Designing a minibinder against a STAS/SEC14 domain-containing protein

The site on this target, a STAS/SEC14 domain-containing protein from Hyphomicrobiales, posed a problem of mixed chemistry. Its helices presented aromatic and aliphatic side chains among lysines and arginines, so a binder had to cover greasy surface while accommodating positive charge.

Target sequence: MTLGPNFDLSSWPIARYQMPAHVPDDMAQASIAEFDALLARNQRFVLVFHGPEMPKDSKHFMKLYRDWFKRTRATQQRLCAGGIRIEPDARRRTSFAVKALSLANKVFLPYPYRVVANDSDALTQARAWLKD

Starting design, a 70-residue minibinder: KKKKKIKKLLRKIIKYLEEFFDDDFPAAYFFYSFAVEYLENLENDDDDATEEKLEILAEIAEKFEKYFED

The predicted pose of the binder on its target:
């Protein structure tokens, strides 16, 4: 089953997602459908995120993503062994926003979450979570 | 008690996040929805307060307080 243009599953069970810079309102549901298709595979995975944490000027997508997350939280807890964001820019990795996000993720996400500098670190972490 | 303290911290964090949407902290919208959900679950006795969550939420609130200082 094809998830859509933003997912790369060539390294499954590592699922790579490219967060778009912007999601037009009329594309928001299609973008969420990619995440529904991911969970429908009913297989354990690690998410590796590329790009911004969230798209800008995309309030409809943000609402649907939040609603999707709430609707699927238990399924994500069962299937997702962890989430990783690759952020190569050291200034962004140490920013107030990323530090606050890291703290909030410890309280709110149904899986462990890390921000790393590069793909090699992402693969190392992903393999560790998948062995658990 | 921990639950009462956590609820108070969540209300403060929610208020900060409402002032903070989009431009400098695009993930704030996401945190807002999770904070509101956790607060609702605690008010309905559908979730638990832990010392770890209290400590983390206190640190988050402190970071917002510093950020909004002149």
């Amino acid at each position: 089953m094809t998830l859509g243009p933003n997912f790369d599953l060539s390294s499954w069970p590592i699922a790579r997602y490219q967060m778009p810079a912007h999601v037009p309102d009329d594309m928001a549901q299609a973008s969420i459908a990619e995440f529904d298709a991911l969970l429908a595979r009913n297989q354990r995975f690690v998410l590796v995120f590329h790009g911004p944490e969230m798209p800008k000027d995309s309030k409809h997508f943000m609402k649907l993503y939040r609603d999707w997350f709430k609707r699927t939280r238990a399924t994500q807890q069962r299937l997702c062994a962890g989430g990783i964001r690759i952020e190569p820019d050291a200034r962004r990795r140490t920013s107030f926003a990323v530090k606050a996000l890291s703290l909030a993720n410890k309280v709110f996400l149904p899986y462990p979450y890390r921000v790393v500098a590069n793909d090699s670190d992402a693969l190392t972490q992903a393999r560790a979570w998948l062995k658990d | 008690k921990k639950k009462k303290k956590i609820k108070k911290l969540l209300r403060k964090i929610i208020k900060y996040l409402e002032e903070f949407f989009d431009d400098d902290f695009p993930a704030a919208y996401f945190f807002y929805s999770f904070a509101v959900e956790y607060l609702e679950n605690l008010e309905n006795d559908d979730d638990d307060a832990t010392e770890e969550k209290l400590e983390i939420l206190a640190e988050i609130a402190e970071k917002f307080e510093k950020y909004f200082e002149d």

All structures and effects on binding described here came from computer prediction, not from laboratory measurement. Each candidate was made from and compared with the parent, the best design up to that point. Edits always refer to binder residues.

Candidate 1. D22E and D24G changed two binder loop residues that had no steady contact with the target. With these edits, the complex was predicted to form less readily. No reliable pose emerged, so contacts could not explain the result, and the starting design remained the parent.

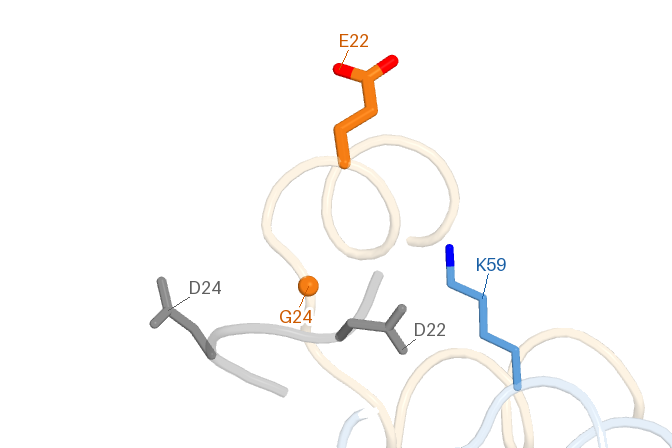
D24G and D22E laid onto the parent's pose near target K59, with old side chains gray, new ones orange and target residues blue. Dashes in these pictures mark polar contacts in a single prediction; the text goes by what most predictions agree on, which may be fewer bonds.

Candidate 2. S33D and E37D changed helix 2 residues that lay against target R66 and K70, respectively, while I60W replaced a helix 3 residue touching target L103 and A104. In a word, the prediction was worse. The binder could not be placed with confidence. Tryptophan may have been too bulky beside target A104, but the edits were not separated, and none was kept.

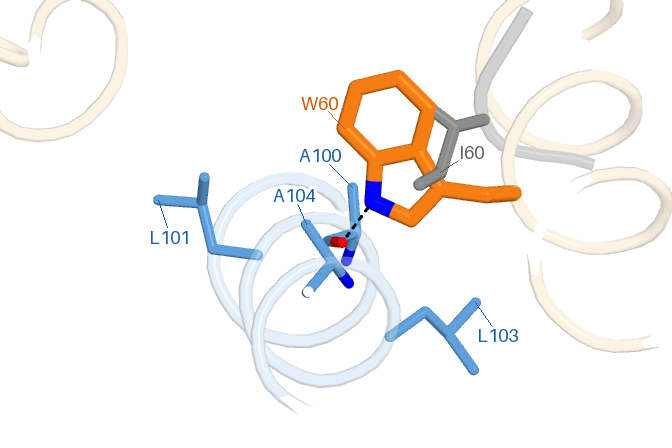
I60W beside target A100, L101, L103 and A104.

Candidate 3. L10K put a charge where helix 1 grazed target F108, and F64V shrank a helix 3 residue resting on target F96. The predicted outcome was a loss of affinity, again without a dependable pose. Both edits reduced hydrophobic surface near a target ring, which plausibly mattered. The parent stood.

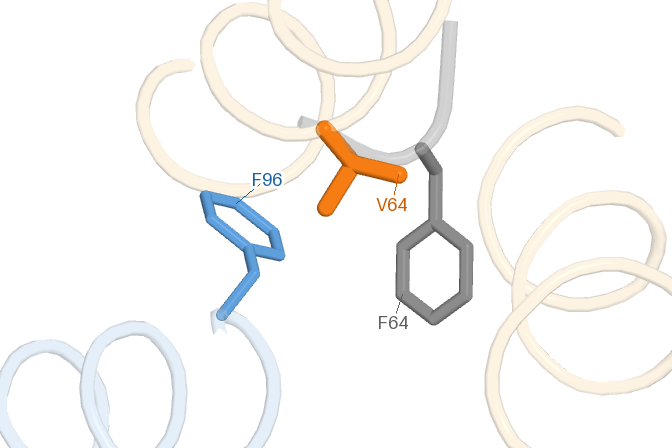
F64V beside target F96.

Candidate 4. N41L alone replaced a helix 2 asparagine that made no consistent target contact. The complex was expected to form less readily, and its pose was uncertain. Leucine evidently offered no benefit in this background, for reasons the contacts could not show, and it was not kept.

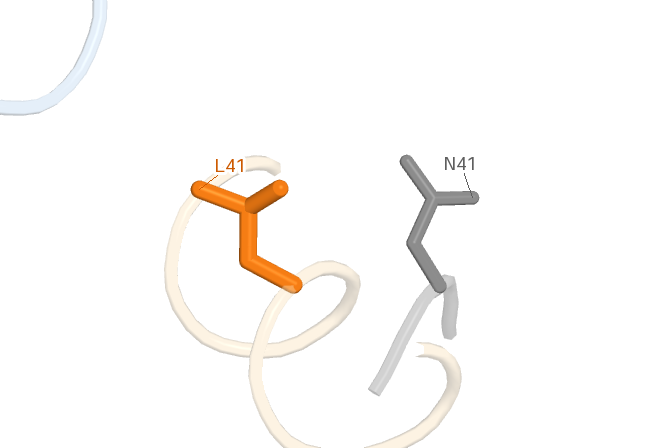
N41L laid onto the parent's pose, with no target residue close enough to be drawn.

Candidate 5. S33F and E37D revisited the positions facing target R66 and K70, and K63L replaced a helix 3 lysine touching target F96 and L103. The computed verdict was better. Binder F33 lay against target R66, D37 formed a salt bridge with target K70, and L63 met target F96, K99 and A100. Covering arginine with a ring, pairing charges and removing a lysine from greasy surface could each have helped. All three edits entered the new parent.

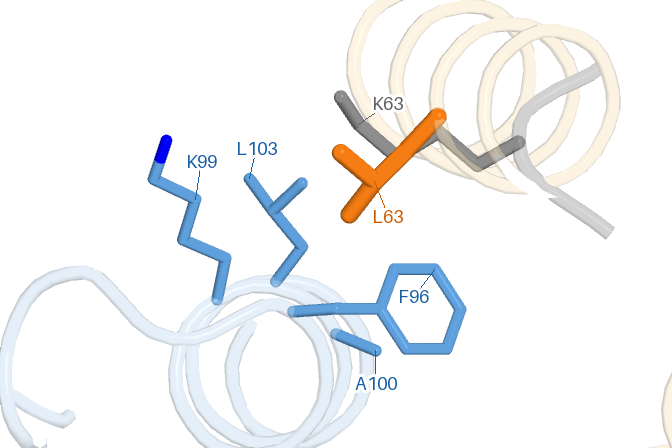
K63L among target F96, K99, A100 and L103.

Candidate 6. F34R replaced a helix 2 ring that sat against target F69 and F108. The prediction was essentially no change in affinity. Binder R34 kept both partners and added target L109, while binder F25 and F31 lost target L101. Arginine's long hydrocarbon stem probably stood in for the ring, suggesting that aromaticity was unnecessary here. The parent was retained.

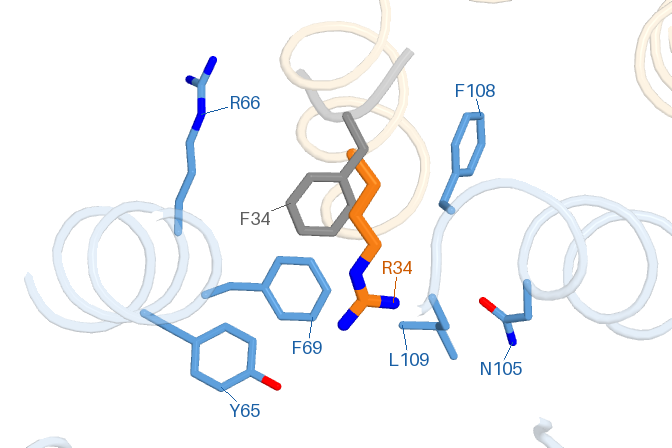
F34R among target Y65, R66, F69, N105, F108 and L109.

Candidate 7. N41L returned at a position still lacking steady contact, together with I60L at the residue touching target L103 and A104. This complex was predicted to form more readily, and both edits were carried forward. Binder L41 now lay on target R73, L60 added target A100, and A35 reached target F108. Leucine's branching may have fitted better over the two target alanines. N41L had lost on its own, so either I60L supplied the gain or L41 needed the changed surroundings.

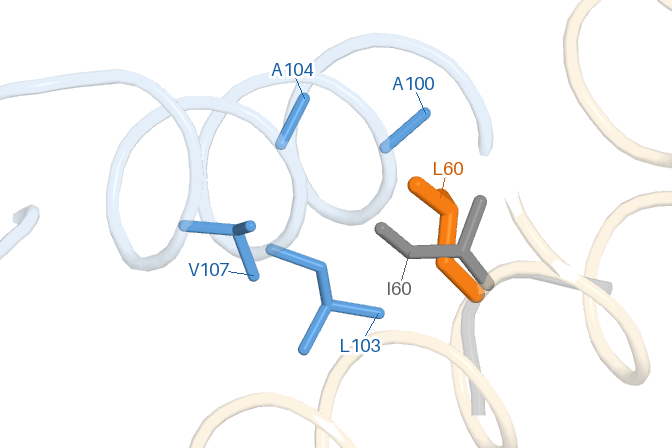
I60L beside target A100, L103, A104 and V107.

Candidate 8. F64W enlarged the binder ring that rested on target F96. Summed up in a word, the modelled result was worse. Binder W64 still touched target F96, but binder F20 no longer did. The larger ring may have disturbed the packing around that target residue, and the parent kept its phenylalanine.

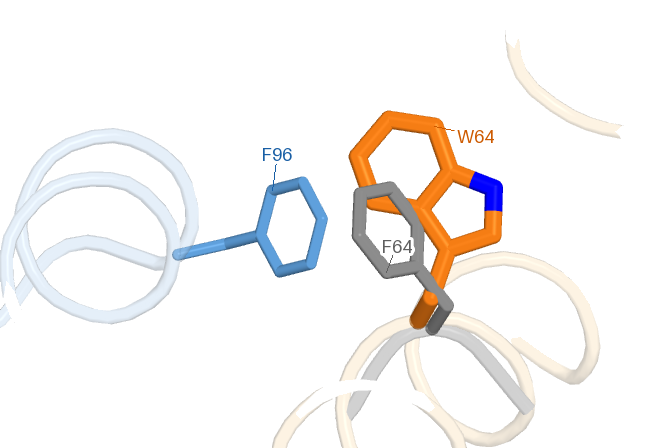
F64W beside target F96.

Candidate 9. F30Y added a hydroxyl to a helix 2 ring touching target M54, M62 and Y65, and D47L replaced a loop residue that only brushed target R73. The predicted outcome was a gain of affinity. Binder Y30 kept target M54, shifted toward L101 and N105, and hydrogen-bonded to N105. Binder L47 settled on target R73, and binder K53 gained a hydrogen bond to the backbone of target V107. Tyrosine plausibly anchored the ring through its polar tip, though neither edit was tested alone. Both joined the parent.

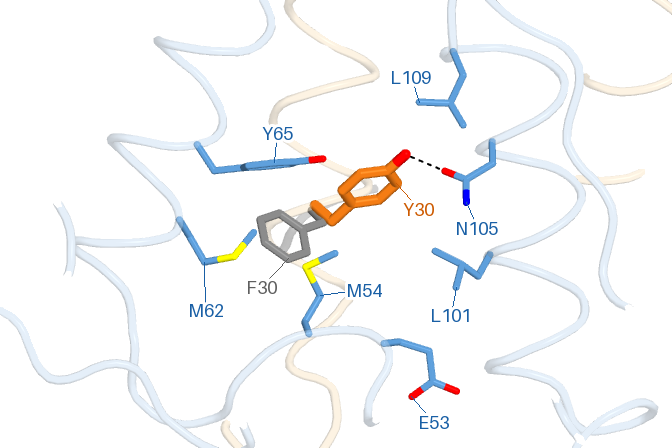
F30Y among target E53, M54, M62, Y65, L101, N105 and L109.

Candidate 10. F34M alone replaced the ring that now touched target Y65, F69 and F108. With methionine there, the complex was expected to form more readily, making this the new parent. Binder M34 held target F69 and F108, while binder Y30 took over target Y65 and L47 lost target R73. A flexible, unbranched chain probably fitted between the target rings and left room for Y30. Arginine's earlier tie was consistent with this, if its charge offset the benefit of flexibility.

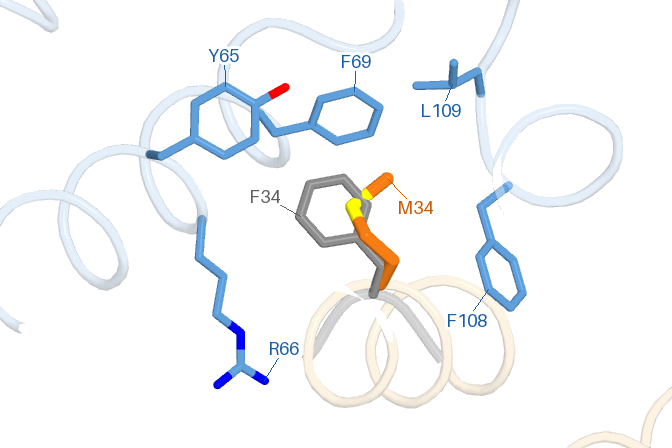
F34M among target Y65, R66, F69, F108 and L109.

Candidate 11. L10I changed a helix 1 residue touching target F108, and Y38W enlarged a helix 2 ring lying on target V107 and F108. The prediction came out neutral. Binder W38 kept both partners and hydrogen-bonded to the backbone of target V107, whereas I10 only skimmed target F108. A gain and a loss may have cancelled, or neither mattered much. The parent was unchanged.

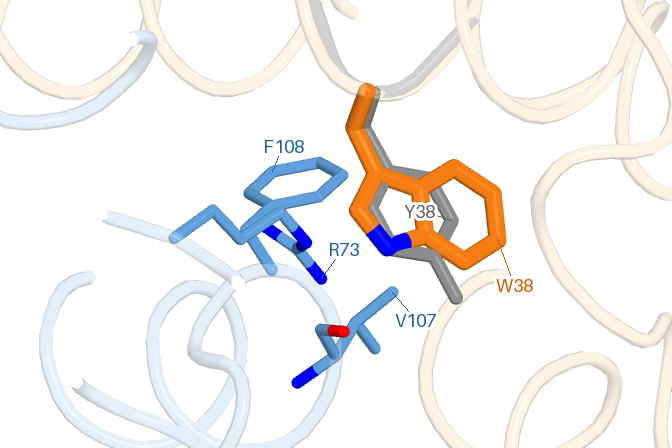
Y38W beside target R73, V107 and F108.

Candidate 12. I56D replaced a helix 3 residue against target L103, K106 and V107, and L63F enlarged the one against target F96, K99 and A100. A loss of affinity was predicted, and both were dropped. Binder D56 formed a salt bridge with target K106 but gave up L103 and V107. Binder F63 added target L103, while L60 lost target A100. An exposed ion pair may have been a poor trade for hydrophobic packing, although crowding by F63 was also possible.

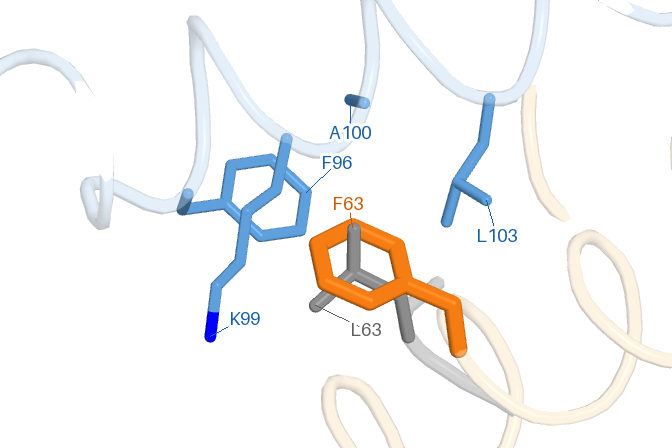
L63F among target F96, K99, A100 and L103.

Candidate 13. M34F restored the ring at the position touching target F69 and F108, and Y67M replaced a helix 3 tyrosine on target F96. The complex was predicted to form less readily, so the parent stayed. Binder M67 still touched target F96, while F34 took target Y65 back from binder Y30. This mirrored candidate 10, so the restored ring probably accounted for at least part of the loss.

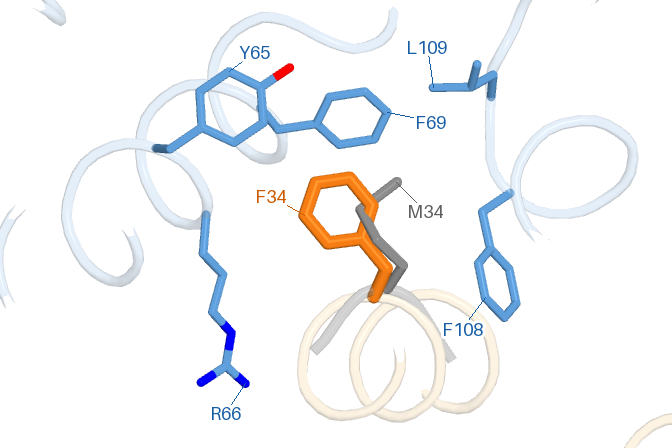
M34F among target Y65, R66, F69, F108 and L109.

Candidate 14. A28K and Y29A changed helix 2 residues without steady target contacts, and A35G removed a methyl group touching target F108. In a word, the computed result was worse. Binder K28 stayed clear of the target, A29 merely brushed target M62, and G35 had little contact left with target F108. Glycine may have cost both packing and helix stability, though its share was not isolated. None of the edits was kept.

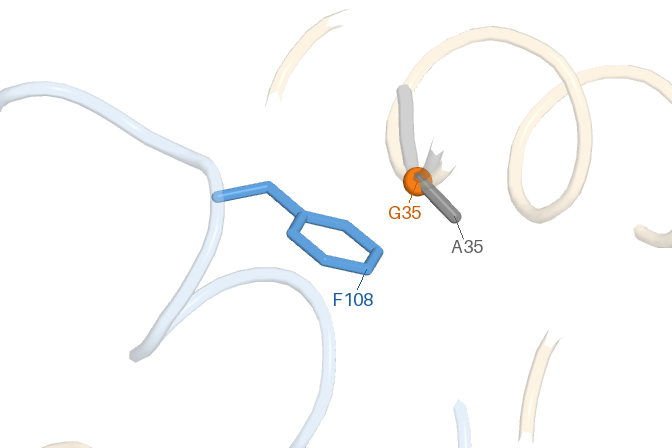
A35G beside target F108.

Candidate 15. P26K replaced a helix 2 proline that lightly touched target M54, P55 and K56. K53R replaced the helix 3 lysine that lay on target V107 and hydrogen-bonded to its backbone. The predicted outcome was lower affinity, and the parent stood. Binder K26 sat near target K56, and R53 lost the V107 contacts and approached target R73. Binder Y30 also lost packing with target Y65, L101 and N105. Repulsion between positive charges was a likely contributor.

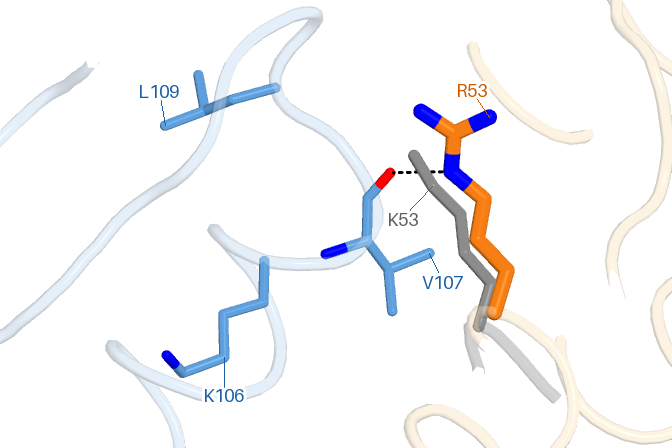
K53R beside target K106, V107 and L109.

Candidate 16. I56T changed the residue against target L103, K106 and V107, and Y67K changed the one on target F96. The complex was expected to form about as readily as before, and the parent was retained. Binder T56 kept target L103 and V107, and K67 still touched target F96. Threonine's methyl and lysine's stem apparently preserved enough packing.

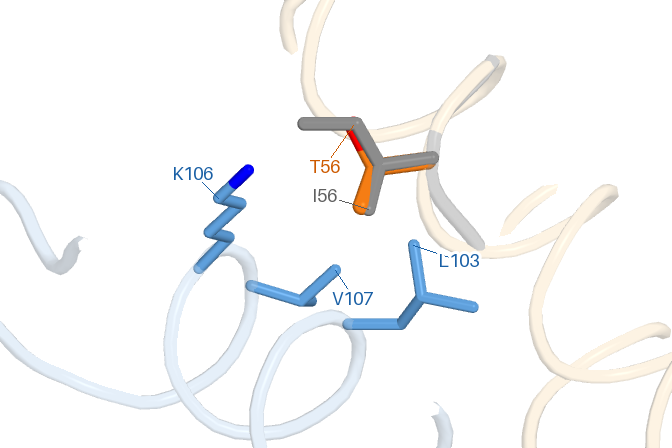
I56T beside target L103, K106 and V107.

Candidate 17. A28M lengthened a helix 2 residue with no steady target contact, and I56L reshaped the one touching target L103, K106 and V107. The one-word prediction was better, and both edits entered the parent. Binder M28 still made no steady contact. Binder L56 kept target K106 and V107 but released L103, and neighbouring L57 gained target F108. Leucine, which suits helices better than isoleucine does, may have improved the seating of helix 3, though M28 could have contributed indirectly.

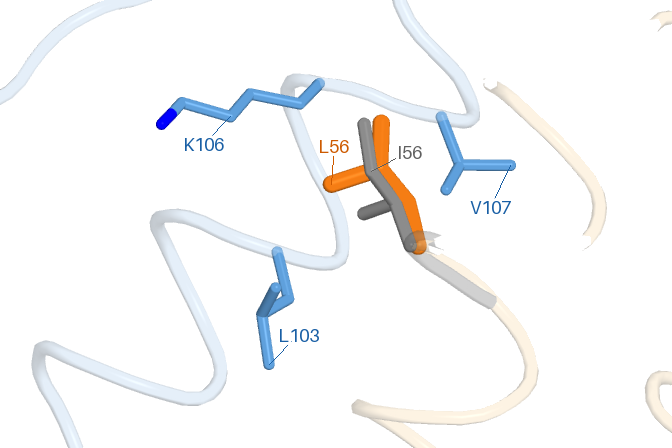
I56L beside target L103, K106 and V107.

Candidate 18. F33K, L41Y and E59L replaced residues lying on target R66, R73 and L103, respectively. The predicted outcome was a loss of affinity. Binder K33 put a positive charge beside target R66, Y41 only grazed target K70 and R73, and L59 kept target L103. Binder Y30 also lost its hydrogen bond to target N105. Charge repulsion and looser packing along helix 2 were plausible causes, and the parent stayed.

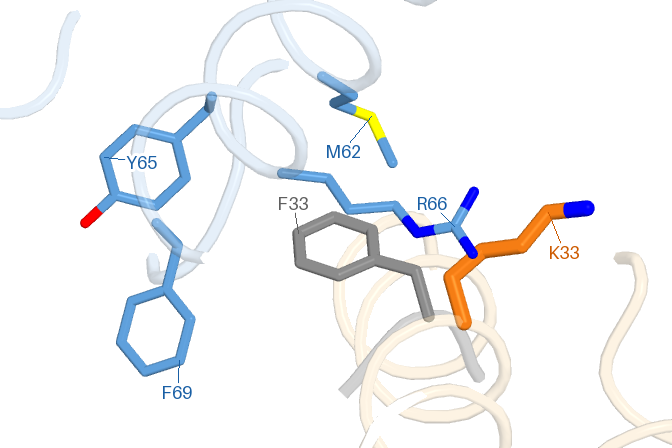
F33K beside target M62, Y65, R66 and F69.

Candidate 19. M34V shortened the residue on target F69 and F108, L56D put a charge at the one on target K106 and V107, and L63M changed the one on target F96, K99 and A100. The complex was predicted to form far less readily, and the edits were discarded. Binder V34 no longer reached target F69, D56 touched only target L103, and M63 kept the same partners. Losing hydrophobic packing on both helices at once probably explained the large drop.

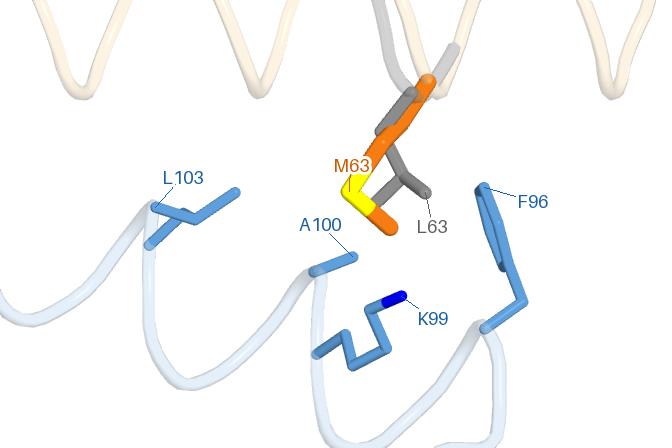
L63M among target F96, K99, A100 and L103.

The best design overall was candidate 17, which was predicted to bind far better than the start and had a confidently modelled interface. It carried A28M, F30Y, S33F, F34M, E37D, N41L, D47L, I56L, I60L and K63L.

Final sequence: KKKKKIKKLLRKIIKYLEEFFDDDFPAMYYFYFMAVDYLELLENDDLDATEEKLELLAELAELFEKYFED

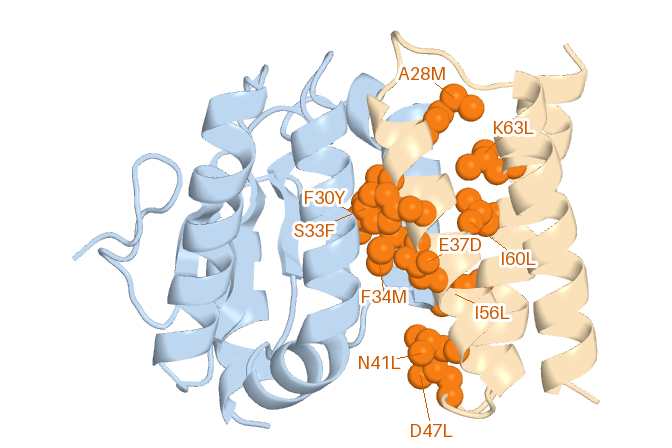
The whole final complex, with the target pale blue, the binder pale orange and side chains that differ from the start as orange spheres.

The predictions favored a largely hydrophobic face built from binder helices 2 and 3. On helix 2, the clearest preference was at position 34, where flexible methionine outperformed phenylalanine against target F69 and F108. Binder F31 covered target A100, L101 and A104, while A35 and Y38 lay on target F108. On helix 3, the favored design had leucines at 56, 57, 60 and 63 along the target stretch from F96 to F108, with F64, Y67 and F68 around target F96. Position 64 preferred phenylalanine to tryptophan, whereas 67 appeared more tolerant.

The favored polar contacts were binder Y30 hydrogen-bonded to target N105, K53 to the backbone of target K106 and V107, and D37 against target K70, with its salt bridge finally going to R66. Binder F33 and L41 lay against target R66 and R73, suggesting that those arginines also served as packing surfaces.

The predictions disfavored candidates with added positive charge near target K56 or R66, arginine at binder position 53, aspartate at 56, valine at 34, glycine at 35, or tryptophan at 60 or 64. Most of these edits came in groups, so the evidence was firmest for the two tested alone at contacting positions with a clear effect: the models favored methionine at 34 and keeping phenylalanine at 64.